The target is a nitroreductase domain-containing protein from Microvirga.

Target sequence: MSYGQVSVLLHPSTVPIIGIFRSFSSLEDQYDLTSLDAPEQTLALYTRPEAAKAIISDALLFAFALARQRAAPLSYKPLNSRQASMDEYCLLTLISSSRMPDSELTFEAATALGVASLGFMASLAADLVRQIDLAGMVLGTPDINEFRGIVGDRLLFEDELEYSPRQSEVKFHF

Starting binder: MSEEKRKERRRRRRERTRALAEAFKEFDEFLDYFFGGGSSSDSEEDLAYLRSRLNQFAERIFKLLDDRKDR

The predicted pose of the binder on its target:
């Protein structure tokens, strides 16, 4: 429960990408197909319609599969917010790090999200980030030490780590 | 606008809502079967099968989206 909510400051170019995921909550909760209008309109500012649809499709697969593996729903900030929740930060990290799906960062981001099947989710994330890259949109990969500083001691080092971090609100640009 | 057209809109909306709910339910049941059956394998066959089923789910969602826009 716990320590306070951590917020990460997003580069403006990242907001359209996380906005896709922010829009999906109404689709599942309310079965409201209009929830996809905003991400389609937004992505059309950055890429071609067919590329936008490919990104949204892969994001839907990833988001749906991820949500079914977790005990609790992901915590999302409002659609156009330049702040990201811890869940959103880990989500973006898993997606971006999946360019190298065997990386330590991919494993740590998936662990922080509570992913049950790393290979499966990393495969979906890799397809998604490939579509983002092919579309010419920008999503950077955070440094692993920066990631660890933001996520704290929630990762799998708990059993072997005697590190006693003082957790405070930390803001990083994604 | 006539009452007949309003009834048709409500009927179509209810049908799309039901179809969307069914798609989510079927995919949830698939994921429960796949992960609940002890399959935690990272084998290429298992991943390809999961991917095929996910593609089918995405196609159903986008077909419903396109049908809404094609009124």

All structures and changes in binding described here come from computation, not from measurement.

What happens when the starting binder takes F35→L and I61→W together?

This candidate is predicted to bind more weakly. Originally, F35 rests against the target's Q69, S117 and F120, and I61 against its L60. The edited binder cannot be placed reliably, so its contacts offer no explanation. The starting binder remains the running best.

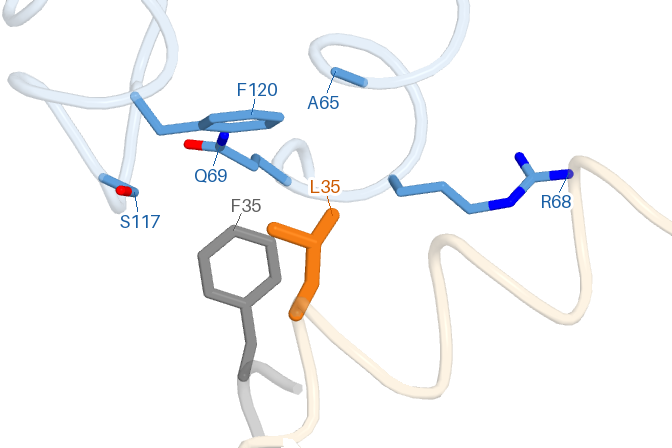
F35→L near target Q69, S117 and F120, with the old side chain gray, the new one orange and target residues blue. The close-ups each come from a single predicted structure, whose polar contacts are dashed; the description keeps to bonds found in a majority of the models.

How does F24→L, in the first helix, fare?

The modelled interface improves, and this becomes the running best. Phenylalanine touches the target's L27, E28, Y31 and F64; leucine keeps the last two and adds target L60. The smaller side chain may fit this hydrophobic patch better.

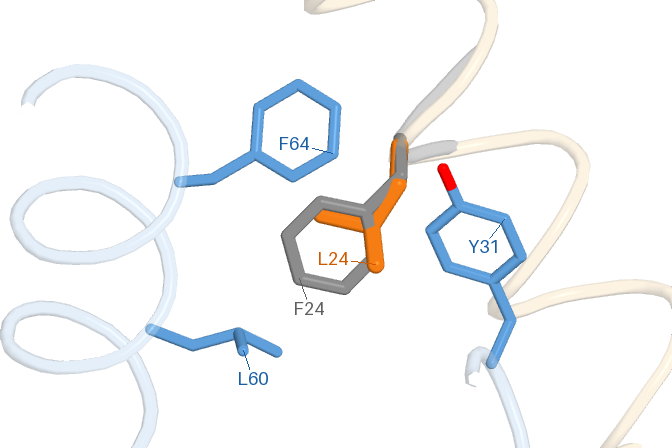
F24→L among target Y31, L60 and F64, with the old binder laid onto the new pose.

What do R51→M and L54→S do in the second helix?

The pair is predicted to bind much more tightly and is carried forward. Arginine's hydrogen bond to target S123 and salt bridge to target D127 give way to methionine lying against the target's F120, S123 and L124. Serine only grazes target F120 and L124, which leucine had covered. Methionine may take over that nonpolar surface, though neither edit is tested alone.

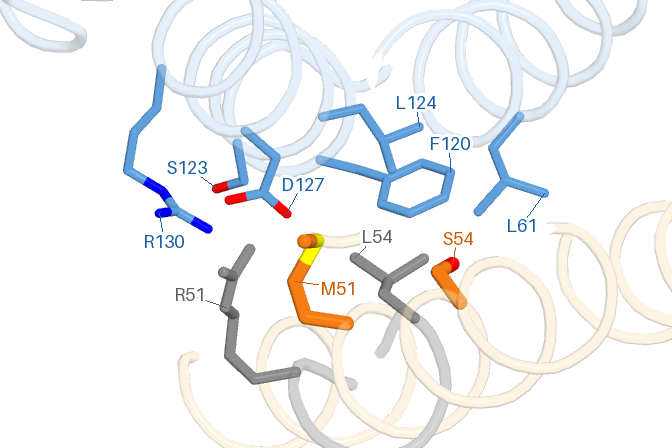
R51→M and L54→S beside target F120, S123, L124 and D127.

And D32→W, in the first helix?

It is predicted to be harmful and is dropped. Aspartate forms a salt bridge with target R68, whereas tryptophan merely leans on it. The added bulk probably does not repay the lost charge pairing.

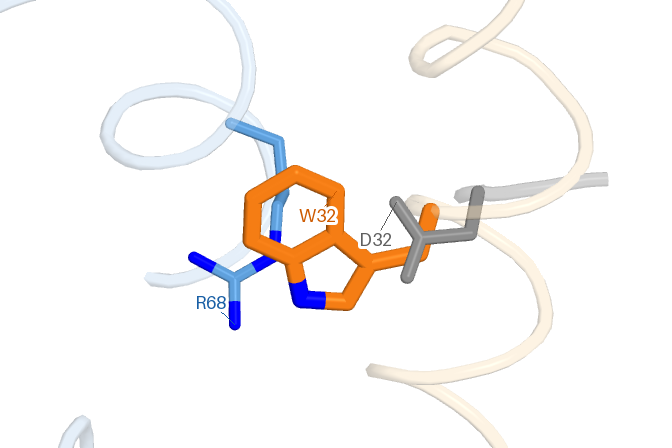
D32→W next to target R68.

What comes of combining F35→Y with S54→P?

The predicted effect is negative, so neither stays. Tyrosine keeps phenylalanine's contacts with target S117 and F120 and adds a hydrogen bond to target Q69. Proline sits closer than serine to target F120 and L124, but the binder's L47 and L50 lose that F120. Proline may strain the second helix, although its share is not isolated.

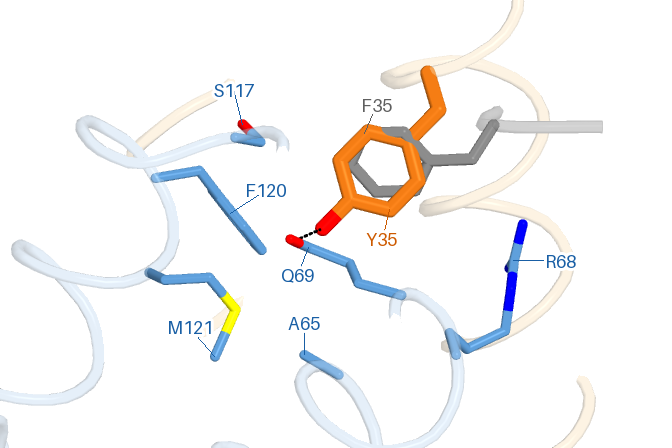
F35→Y near target Q69, S117 and F120.

How about L24→I with A58→S, one in each helix?

The modelled interface deteriorates, and the running best stands. Isoleucine meets the same target residues as leucine. Serine keeps alanine's contact with target L61 and adds hydrogen bonds to target S57 and D58, while the binder's F57 and F62 each lose a contact. New hydrogen bonds need not help, since polar groups must shed water to form them.

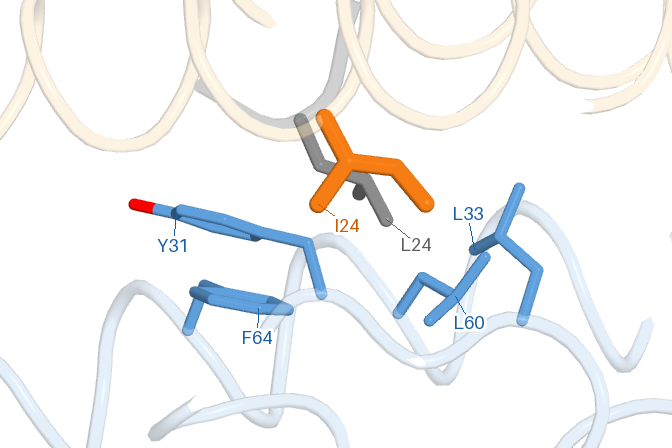
L24→I among target Y31, L60 and F64.

What follows from S41→H in the connecting loop and I61→N in the second helix?

Together they are predicted to be damaging and are discarded. Position 41 goes from slight contact to a backbone hydrogen bond with target S117. Asparagine touches target S57, as isoleucine does, and hydrogen-bonds to it, while the binder's F62 loses its backbone bond there. Losing hydrophobic surface at 61 is one possible cost.

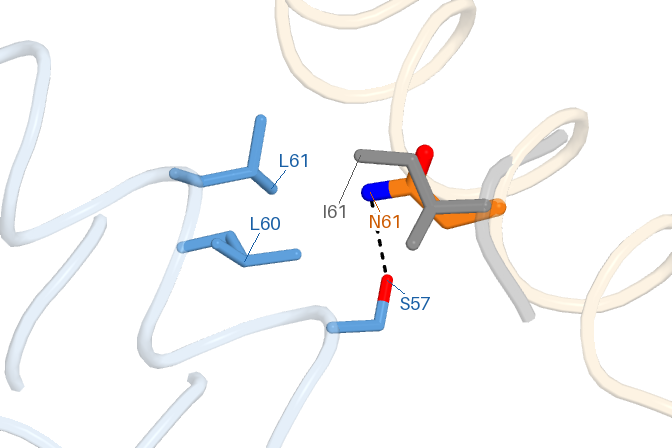
Binder I61→N beside target S57, L60 and L61.

Does F57→H, in the second helix, make a difference?

The candidate is predicted to bind more weakly, so phenylalanine stays. Its ring presses on target L61, which the smaller, more polar histidine hardly reaches. That suggests the target's leucine needs nonpolar cover.

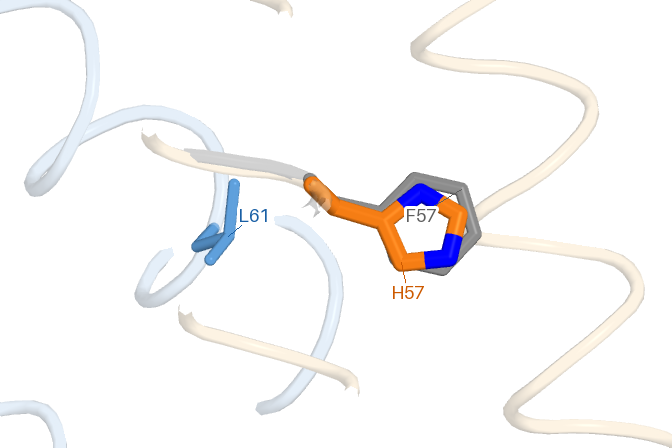
F57→H next to target L61.

What is the effect of T17→N and D28→I in the first helix?

They are predicted to be advantageous and join the running best. Position 17 still touches target L33. Isoleucine keeps aspartate's contact with target F64 and replaces its salt bridge to target R68 with packing. Elsewhere, the binder's R13 and R16 gain salt bridges to target D37 and E40. Either the packing or these charge pairs could account for the gain.

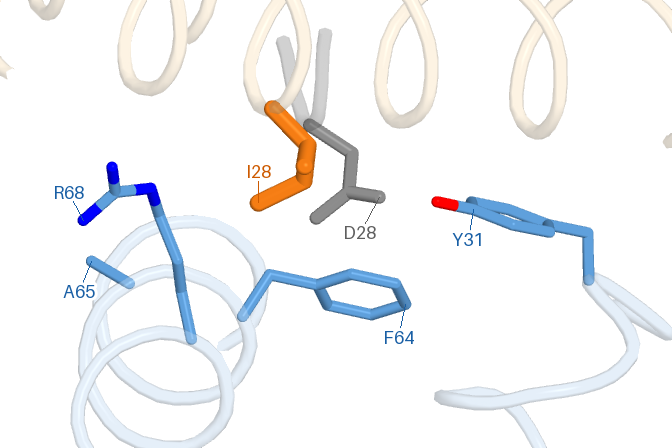
D28→I near target F64 and R68.

What if the binder takes I61→L alone?

The edit is predicted to be harmless, but offers no advantage and is not kept. Leucine retains isoleucine's contacts with the target's S57 and L61 and adds its L60. Either aliphatic shape seems to suit this spot.

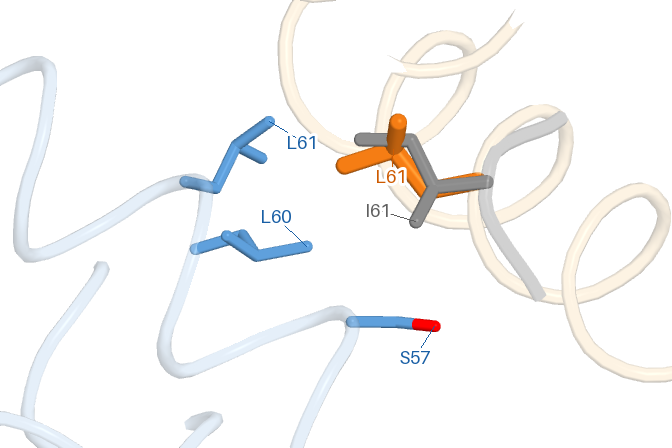
Binder I61→L beside target S57, L60 and L61.

And R68→K, in the binder's tail?

Predicted binding is essentially unchanged, as is the running best. Neither side chain makes a lasting contact with the target, and both are positive, which probably explains the indifference.

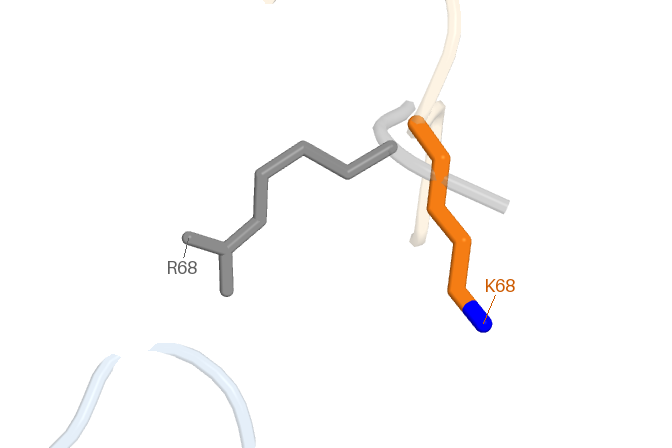
Binder R68→K, with no target residue close enough to draw.

How does the first helix respond to N17→Y?

The predicted effect is neutral, and asparagine remains. Tyrosine keeps the contact with target L33, reaches target T34 and hydrogen-bonds to target D37. However, the binder's R16 loses its salt bridge to target E40, so gains and losses may cancel.

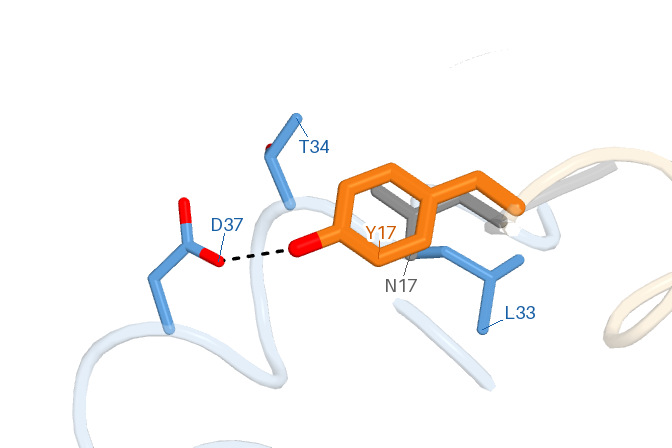
N17→Y near target L33, T34 and D37.

What does L31→V do, further along that helix?

It is predicted to be very damaging and is rejected. Leucine reaches the target's A65 and F120; the shorter valine meets its F64 and R68 instead. The binder shifts, and its R13 and R16 lose salt bridges. Leucine's reach seems to help seat the whole helix.

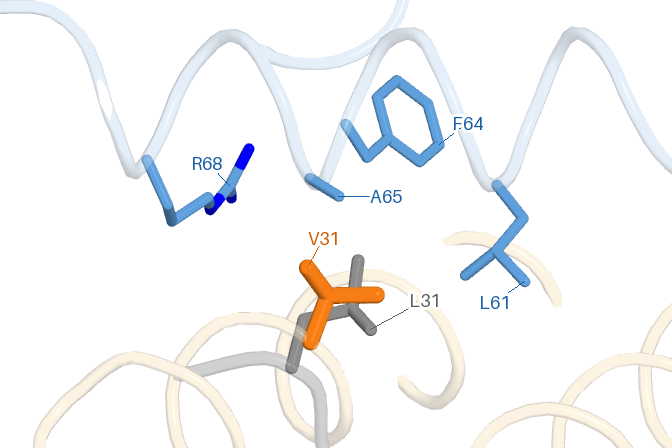
L31→V near target F64, A65 and R68, with the old binder laid onto the new pose.

What about N55→H in the second helix, together with the binder's R68→K?

The pair is predicted to be tolerated, without benefit, and is left out. Histidine hydrogen-bonds to target D127, which asparagine only brushes, while lysine finds no steady partner. The new bond may be worth little more than one to water.

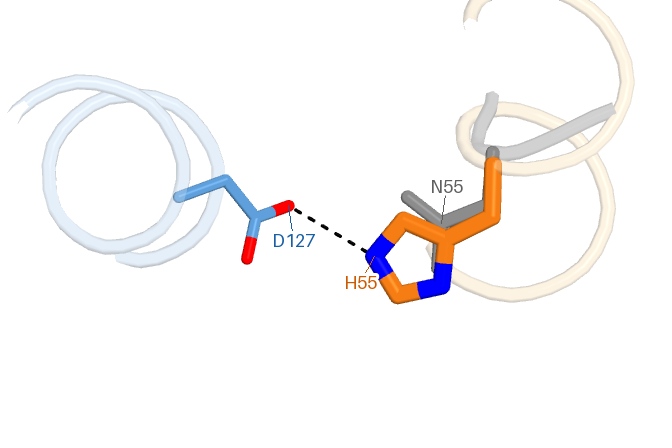
N55→H next to target D127.

How do L20→S and F62→Y, one in each helix, turn out?

The modelled interface deteriorates sharply, and both are dropped. Serine still touches target L33 and adds a hydrogen bond to the backbone of target Y31. Tyrosine keeps the target's K53 and A54 but loses its E50. The binder's R13, R16 and N17 also lose contacts, hinting at a disturbed first helix, though neither edit can be singled out.

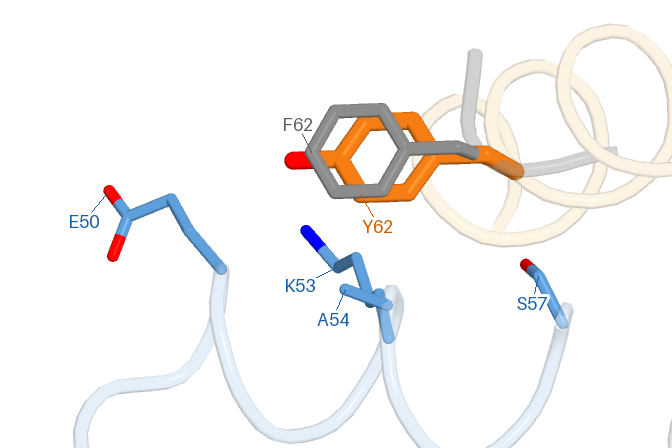
F62→Y beside target E50, K53, A54 and S57.

What happens with K25→I and F27→L, both in the first helix?

This candidate is predicted to bind far more weakly and is set aside. Isoleucine scarcely meets target Y31, where lysine had rested. Leucine keeps phenylalanine's contact with the target's L61 but trades its A65 for F64. The binder's R13 and R16 again lose salt bridges, perhaps because altered packing reseats the helix.

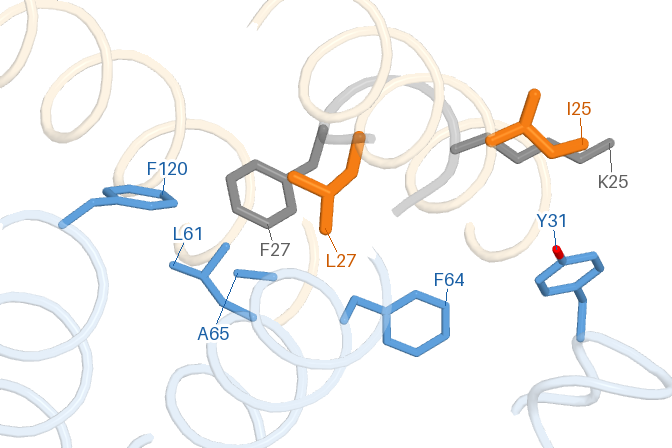
K25→I and F27→L near target Y31, L61, F64 and A65.

Does F62→W on its own change anything?

The modelled interface holds about level, so phenylalanine is retained. Tryptophan likewise lies against target K53 and A54, and adds hydrogen bonds involving backbone atoms at target E50 and S57. There appears to be room for a larger ring, but no reward.

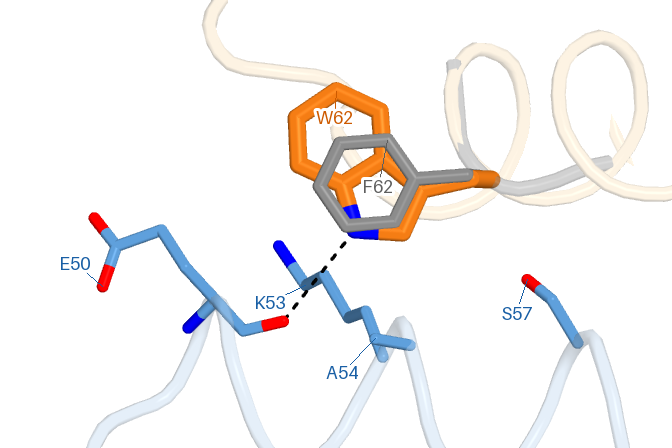
F62→W beside target E50, K53, A54 and S57.

And F62→Q, with D67→Y in the tail?

Predicted binding stays about the same, and the running best is unchanged. Glutamine keeps the target's A54, gives up its E50 and K53, and hydrogen-bonds to its S57. Position 67 loses a faint contact with target K53. An aromatic ring at 62 seems dispensable, at least in this pairing.

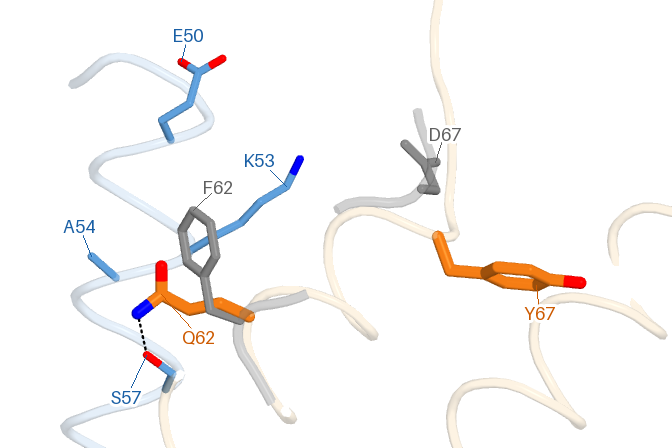
F62→Q and D67→Y with target E50, K53, A54 and S57.

Which design comes out best overall?

It carries T17→N, F24→L, D28→I, R51→M and L54→S, and is predicted to bind much more tightly than the starting binder, with a confidently modelled interface.

Final binder: MSEEKRKERRRRRRERNRALAEALKEFIEFLDYFFGGGSSSDSEEDLAYLMSRSNQFAERIFKLLDDRKDR

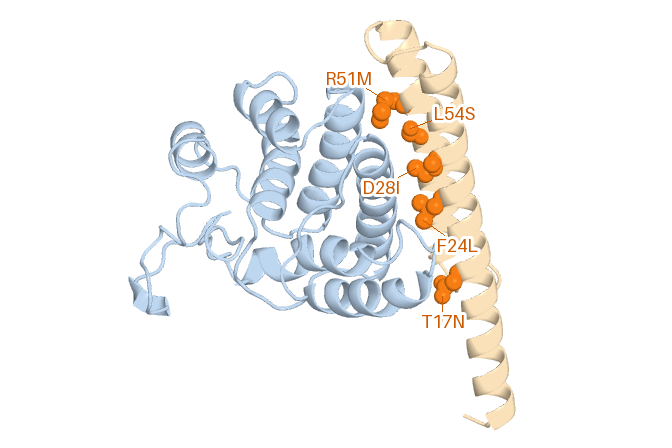
The final complex, with the target pale blue, the binder pale orange and side chains that differ from the start as orange spheres.

What does this target want from a binder?

The predictions favor well-fitted nonpolar side chains over the target's Y31, L60, L61, F64, A65, F120 and L124. On the binder, single edits support leucine at 24 and 31, phenylalanine at 57, and isoleucine or leucine at 61. Paired edits support M51 with S54 and I28 with N17, and less directly the retention of L20, K25, F27 and F35. Around this core, they favor complementary charges: binder D32 against target R68, and binder R13 and R16 against target D37 and E40. Binder positions 17, 55, 62 and 68 allow some variety.

The predictions disfavor shortening the binder's L31, making its F57 more polar, or trading its D32 salt bridge for bulk. The three largest predicted losses all involve first-helix edits and broken salt bridges at binder R13 and R16, so keeping that helix seated appears to matter more than adding hydrogen bonds.